# A helical minibinder at the surface of a Sordaria 2EXR protein

A tryptophan at the very end of the target sequence marks one edge of the site examined here, on a 2EXR domain-containing protein from Sordaria. The site also includes other aromatic residues, aliphatic side chains and several charged groups.

Target sequence: MSTTGTFHPFPRLPWELRAMIWKFAVVSREVDVRVVTRRIQGKLRIQLLSGTPPPAIVQVCKESRDLGVYQKAFAEIPVNTFDFQRKYVWINWEYDTIRVMMTNLGHFRYESIQNSIQRLSIDRDRLYSGEIDDLQGFKNLKQLYISTHDSWNFRWVFRENPLSCGQKNILIDDAEDYITLNSFEWDKQFDERLEYSTAAGMVLVGDDFVGVDLW

Starting minibinder, 67 residues in three helices: SKQMTLFTMVVVQIVKNYMDANGIEYTDKDLDDLEEIVDDIYDEAMAEGKSGDELVEDTREVVHALI

Folding the sequences together gives this model.
């Protein structure tokens, strides 16, 4: 042990304690993972992109990397090796939210990826049936976050098409109204809006609040 | 399929309530057909720049023809 005022006992700790210290250094983060297709000279090239820095723990030393707290993820995606292309992203599946933005979810149709993603963030204004199928393929999904400009387009989608995480773990953020609710809460508001408008016989059409007098 | 507008859902529910109150029977297919018809009226009205009142008048005419 040093006597000079700097604490140096870490290398002398049993491996189990060192592993615990590294594990407690893990923080939840949002990791950008995008897959883009570029046409170069008539050929389609797939790129794996991430603007999120690798976690400090994988940058420090071989011991911290070898713990396996973070994994080389998304290596299944057939990226072009020609351009100093990223081949993987460092991911802790338990703590990291995978932010894919507008990326087509079909790029993640690999059993290893589909079974590993637990927290996903996407940017969508609506979901088509093919993407709903892709979301249902994430068998271990615990949380989904959706950023949208139009929460109305998600009404009843996850009631009718359940995901592994359940409606209460699907957060839908309407960026136009600055409202974030889970899918269950959104559906309740859509049900209430329909019930109220029907009882009042009034509905907003564009900027017009109109009476729906059919008789 | 297209996602229905709030306008269409309100119209369909009002018609459904009317039919229930008057003992008029209908099937799920009848409601699906009504939804499609009202969505088409809505889309046409929006494309033509019609007012909300014009939309309601067009919808009323079609509903009266069906009921």

Every structure and binding outcome described here was computed rather than measured. Each variant was compared with its parent, the best design up to that point.

## Helix 3 and the middle of helix 1

The starting design could not be placed reliably on the target. D53K, in helix 3, gave a binder predicted to be about as tight as this parent. The reversed charge only grazed the target's V210, and the change was not kept.

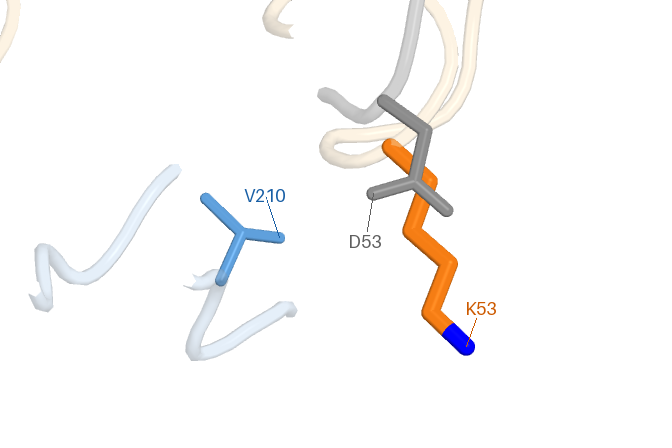
D53K beside target V210, with the old side chain gray, the new one orange and target residues blue. The close-ups each come from a single predicted structure, whose polar contacts are dashed; only those that persist from model to model count as bonds in the text.

With R60K, also in helix 3, predicted affinity held. One positive side chain replaced another, and the binder's placement stayed uncertain.

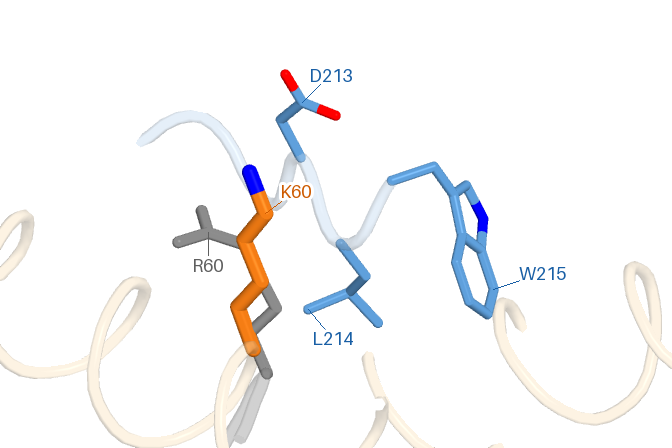
R60K with target D213, L214 and W215.

When V10M was present in helix 1, the modelled hold on the target loosened. Methionine is longer and more flexible than valine, but neither design had a dependable pose to explain the loss.

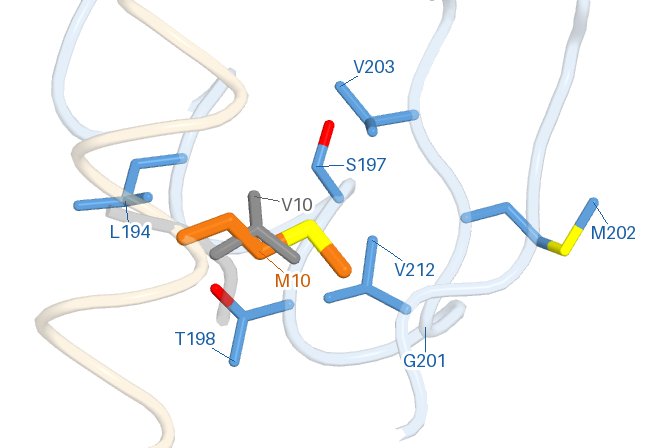
V10M among target residues including L194, S197, V203 and V212.

The V63I variant kept its predicted affinity. Slightly enlarging this helix 3 side chain left the pose unresolved, and the starting design remained the parent.

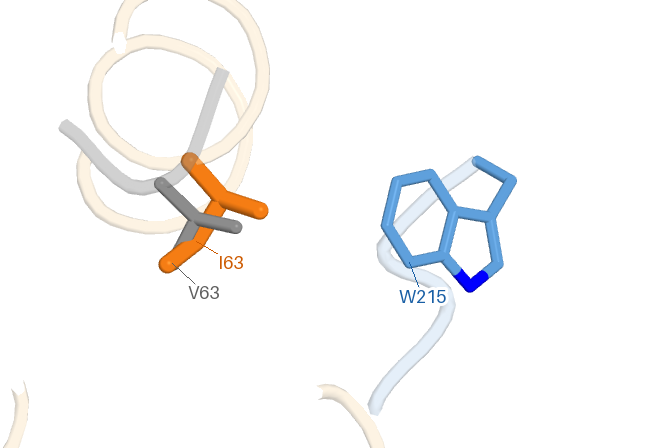
V63I with target W215.

Q13R, in helix 1, produced a binder predicted to be tighter than the parent. Whereas the glutamine design had no settled position, the arginine lay against the target's L194 and T198. These residues are uncharged, which suggested that arginine's long hydrocarbon stem was useful here. Q13R was carried forward.

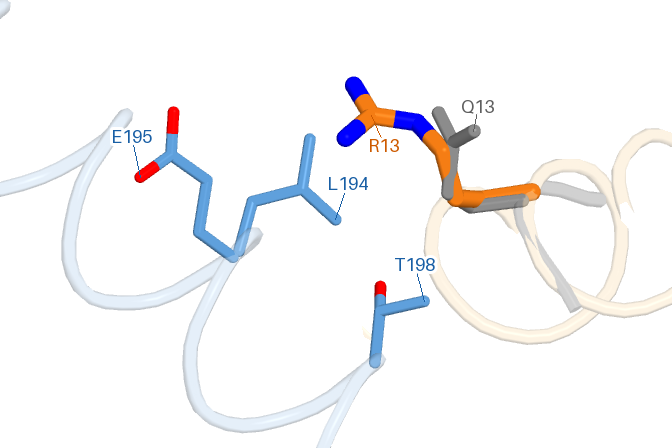
Q13R with target L194, E195 and T198.

## The binder's amino terminus

After S1Y+M4D, computed affinity was about the same. In the terminal loop, tyrosine formed a hydrogen bond to the target's N161, where serine had lacked a stable partner. Position 4, in helix 1, kept its backbone hydrogen bond to the target's R155, a bond that needs no particular side chain. Neither change was retained.

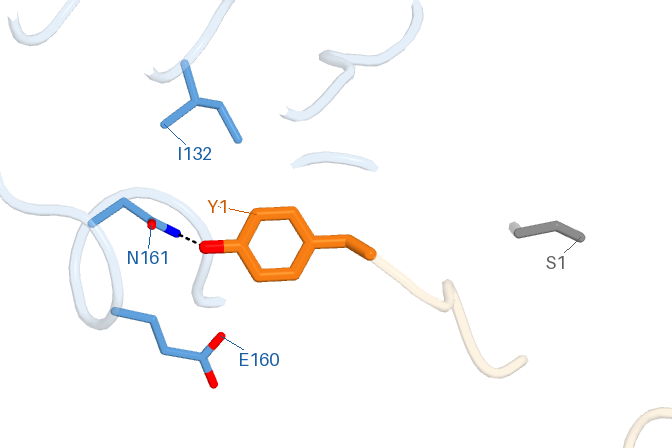
S1Y with target I132, E160 and N161, the old binder laid onto the new pose.

With K2L in helix 1, the predicted hold tightened. Lysine had only brushed the target's R126, whereas leucine rested on its W152, a plausible partner for a nonpolar side chain. The binder's Q3 also gained packing against target L204 and V205 and a hydrogen bond to the G206 backbone. Binder L6 left target V203, and binder F7 and Y42 left target V205, so the benefit may have involved a wider shift. This variant became the parent.

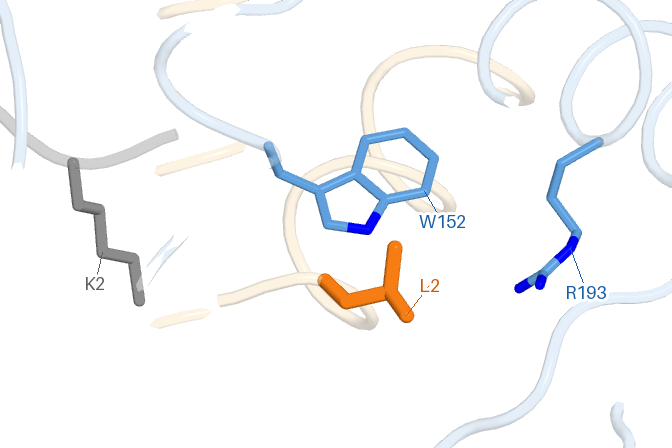
K2L with target W152 and R193, the old binder laid onto the new pose.

The L2K+M4K variant gained a great deal of predicted affinity and became the parent in turn. The restored K2 still lay on the target's W152, but added a hydrogen bond to its S151 and salt bridges to its D174 and D177. Binder L6 also reached target S197. Position 4 had no lasting target contact before or after. Yet this design differed from the earlier Q13R parent only by M4K, so K4 appeared to help indirectly, perhaps by favoring a pose in which K2 could reach the aspartates.

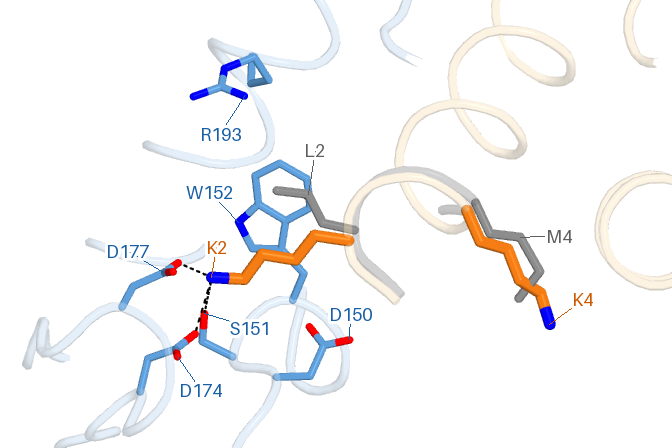
L2K+M4K with target residues including S151, W152, D174 and D177.

## The nonpolar face of helix 1 and the neighboring helices

I14W, in helix 1, yielded a binder predicted to be looser than the parent and was dropped. Isoleucine had touched the target's V212, L214 and W215; tryptophan exchanged V212 for D213. The large ring probably fitted this patch less well, trading a nonpolar neighbor for a charged one.

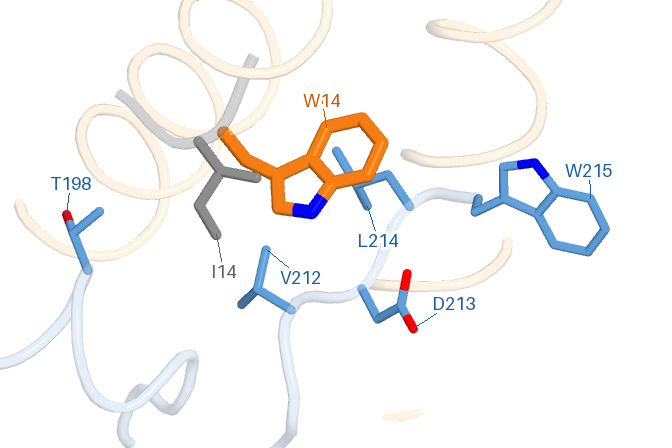
I14W with target T198 and V212 through W215.

As a result of L6F, in helix 1, predicted affinity fell sharply. Leucine had sat against the target's R193 and S197, and phenylalanine additionally reached its W152, L194 and V203. However, binder K2 lost its hydrogen bond to target S151, binder T5 left target F190, and binder V10 moved from target V212 to L194. The ring seemed to win its contacts by displacing the rest of the helix.

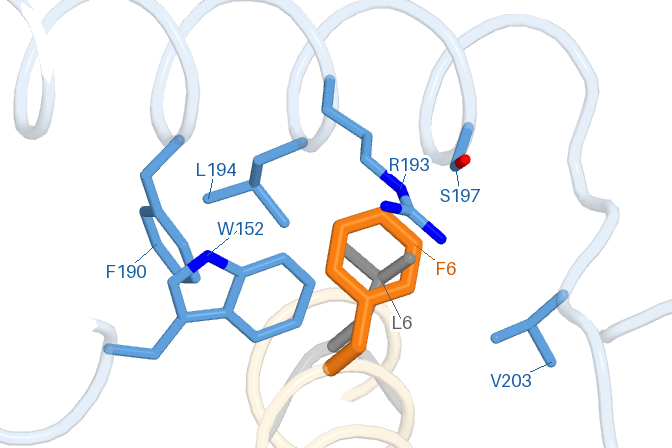
L6F with target W152, F190, R193, L194, S197 and V203.

With V11Y+R60K present, the modelled hold was essentially unchanged. In helix 1, valine had skimmed the target's V212 and L214, whereas tyrosine packed against V212 and hydrogen-bonded to the D213 backbone. At binder position 60, arginine's hydrogen bond to that backbone gave way to a lysine salt bridge with D213 and a bond to the target's W215 backbone. Among other shifts, binder I14 and V63 lost contact with W215, possibly offsetting the gains.

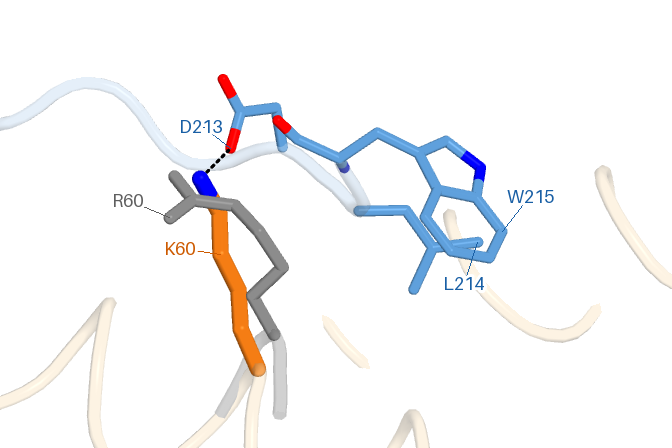
R60K in the V11Y+R60K variant, with target D213, L214 and W215.

The V11W+R60K variant retained its predicted affinity. Tryptophan lay more fully on the target's V212 than valine had, and lysine again paired with its D213. Binder Y18 and I67 gained target L214, while binder I14 and V63 again lost W215. Both pairs of changes seemed merely to redistribute contacts, and neither was kept.

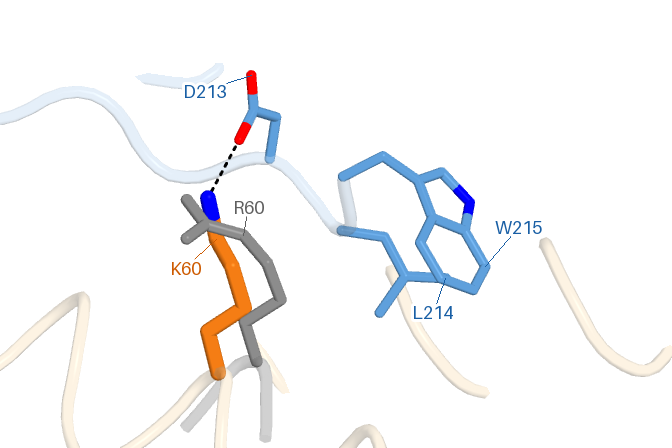
R60K in the V11W+R60K variant, with target D213, L214 and W215.

E36K, in helix 2, gave a binder expected to be about as tight as the parent. Neither side chain engaged the target consistently, which probably explained why the charge reversal was tolerated.

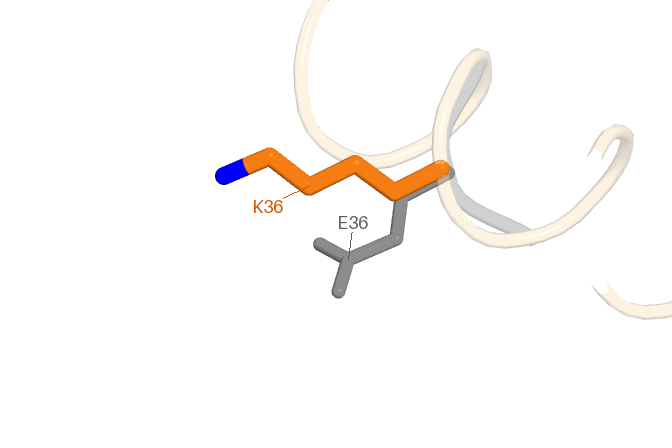
E36K, with no target residue near enough to be drawn.

Following L6F+R13K, computed affinity dropped steeply. Phenylalanine again spread onto the target's W152, L194 and V203, while binder K2 lost target S151 and binder T5 lost target R155 and F190. Lysine at position 13 kept arginine's contact with target T198 but not L194. Since L6F alone had caused a large predicted loss, the effect of R13K remained unclear.

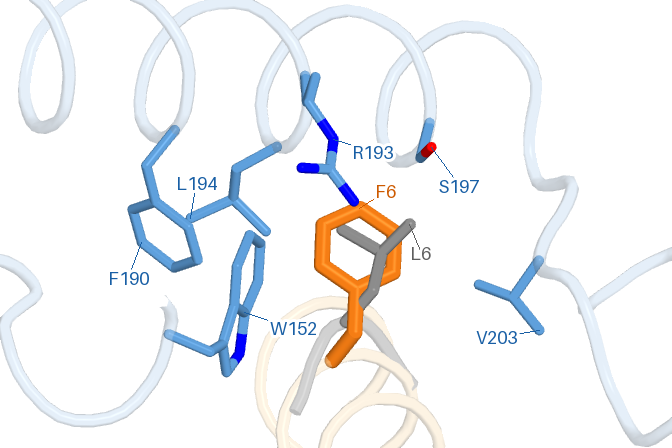
L6F in the L6F+R13K variant, with target residues including W152, R193, L194 and S197.

Once L6N was introduced, the predicted hold loosened greatly. Leucine's packing on the target's R193 and S197 gave way to a binder with no reliable placement. Asparagine is near leucine in size but polar, so together with L6F this suggested that the position needed both nonpolar character and moderate bulk.

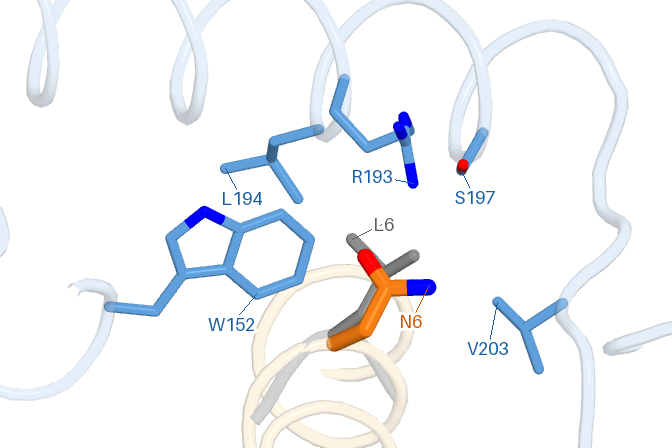
L6N laid onto the earlier design's pose, with target W152, R193, L194, S197 and V203.

## The target's carboxyl terminus

The Y18F+R60K variant preserved its predicted affinity and was not adopted. The helix 1 ring rested on the target's W215 with or without its hydroxyl. Lysine lay against target L214 and W215 but lacked arginine's hydrogen bond to the D213 backbone. Binder I14 lost target W215 and binder V56 lost target V210, at no evident net cost.

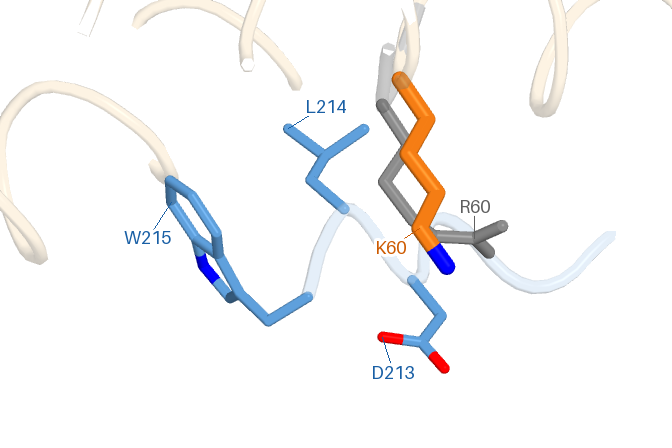
R60K in the Y18F+R60K variant, with target D213, L214 and W215.

R60K alone, now in a parent with a defined pose, gave a binder predicted to be about equally tight. Lysine kept the contact with the target's L214, although the bond to its D213 backbone and binder V56's contact with target V210 disappeared. Neither appeared essential, and the parent stood.

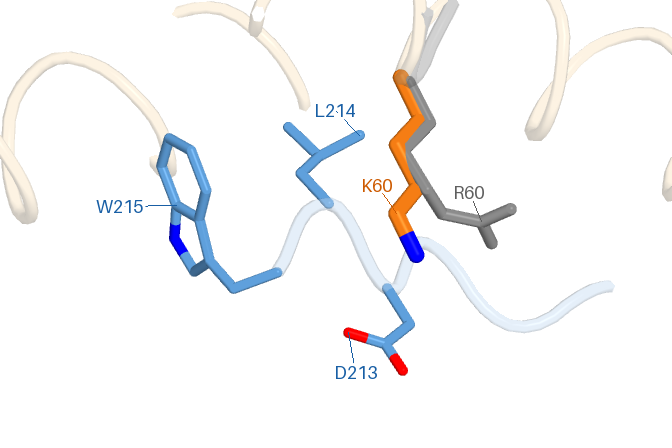
R60K alone, with target D213, L214 and W215.

## The interface as a whole

The best design was M4K+Q13R relative to the start. It had a confidently modelled interface and was predicted to bind far better.

Final sequence: SKQKTLFTMVVVRIVKNYMDANGIEYTDKDLDDLEEIVDDIYDEAMAEGKSGDELVEDTREVVHALI

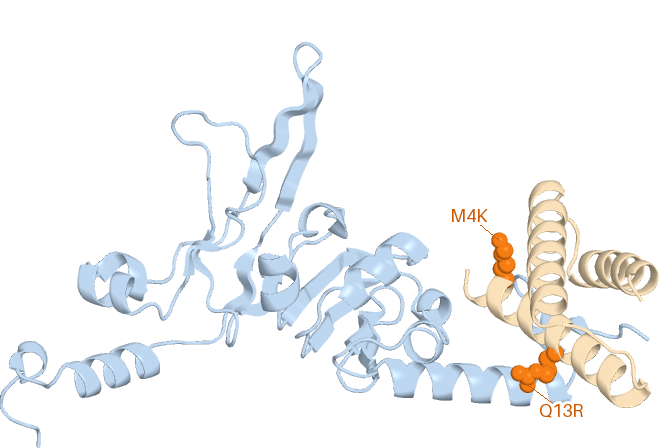
The final complex, with the target pale blue, the binder pale orange and the side chains changed from the start as orange spheres.

The predictions favored an interface carried by helix 1. At one end, binder K2 combined packing on the target's W152 with salt bridges to its D174 and D177, aided indirectly by lysine at position 4. In the middle, they favored moderate aliphatic side chains at binder L6, V10 and I14, facing target residues such as S197, V203 and V212, and a long arginine at position 13 over target L194 and T198. Binder V15, Y18, V63 and H64 gathered around the target's terminal W215.

The changes tried at binder positions 11, 18, 36 and 60 offered no predicted advantage. Those to avoid, according to the predictions, were larger side chains at positions 6, 10 and 14, even where they added contacts, and a polar one at position 6.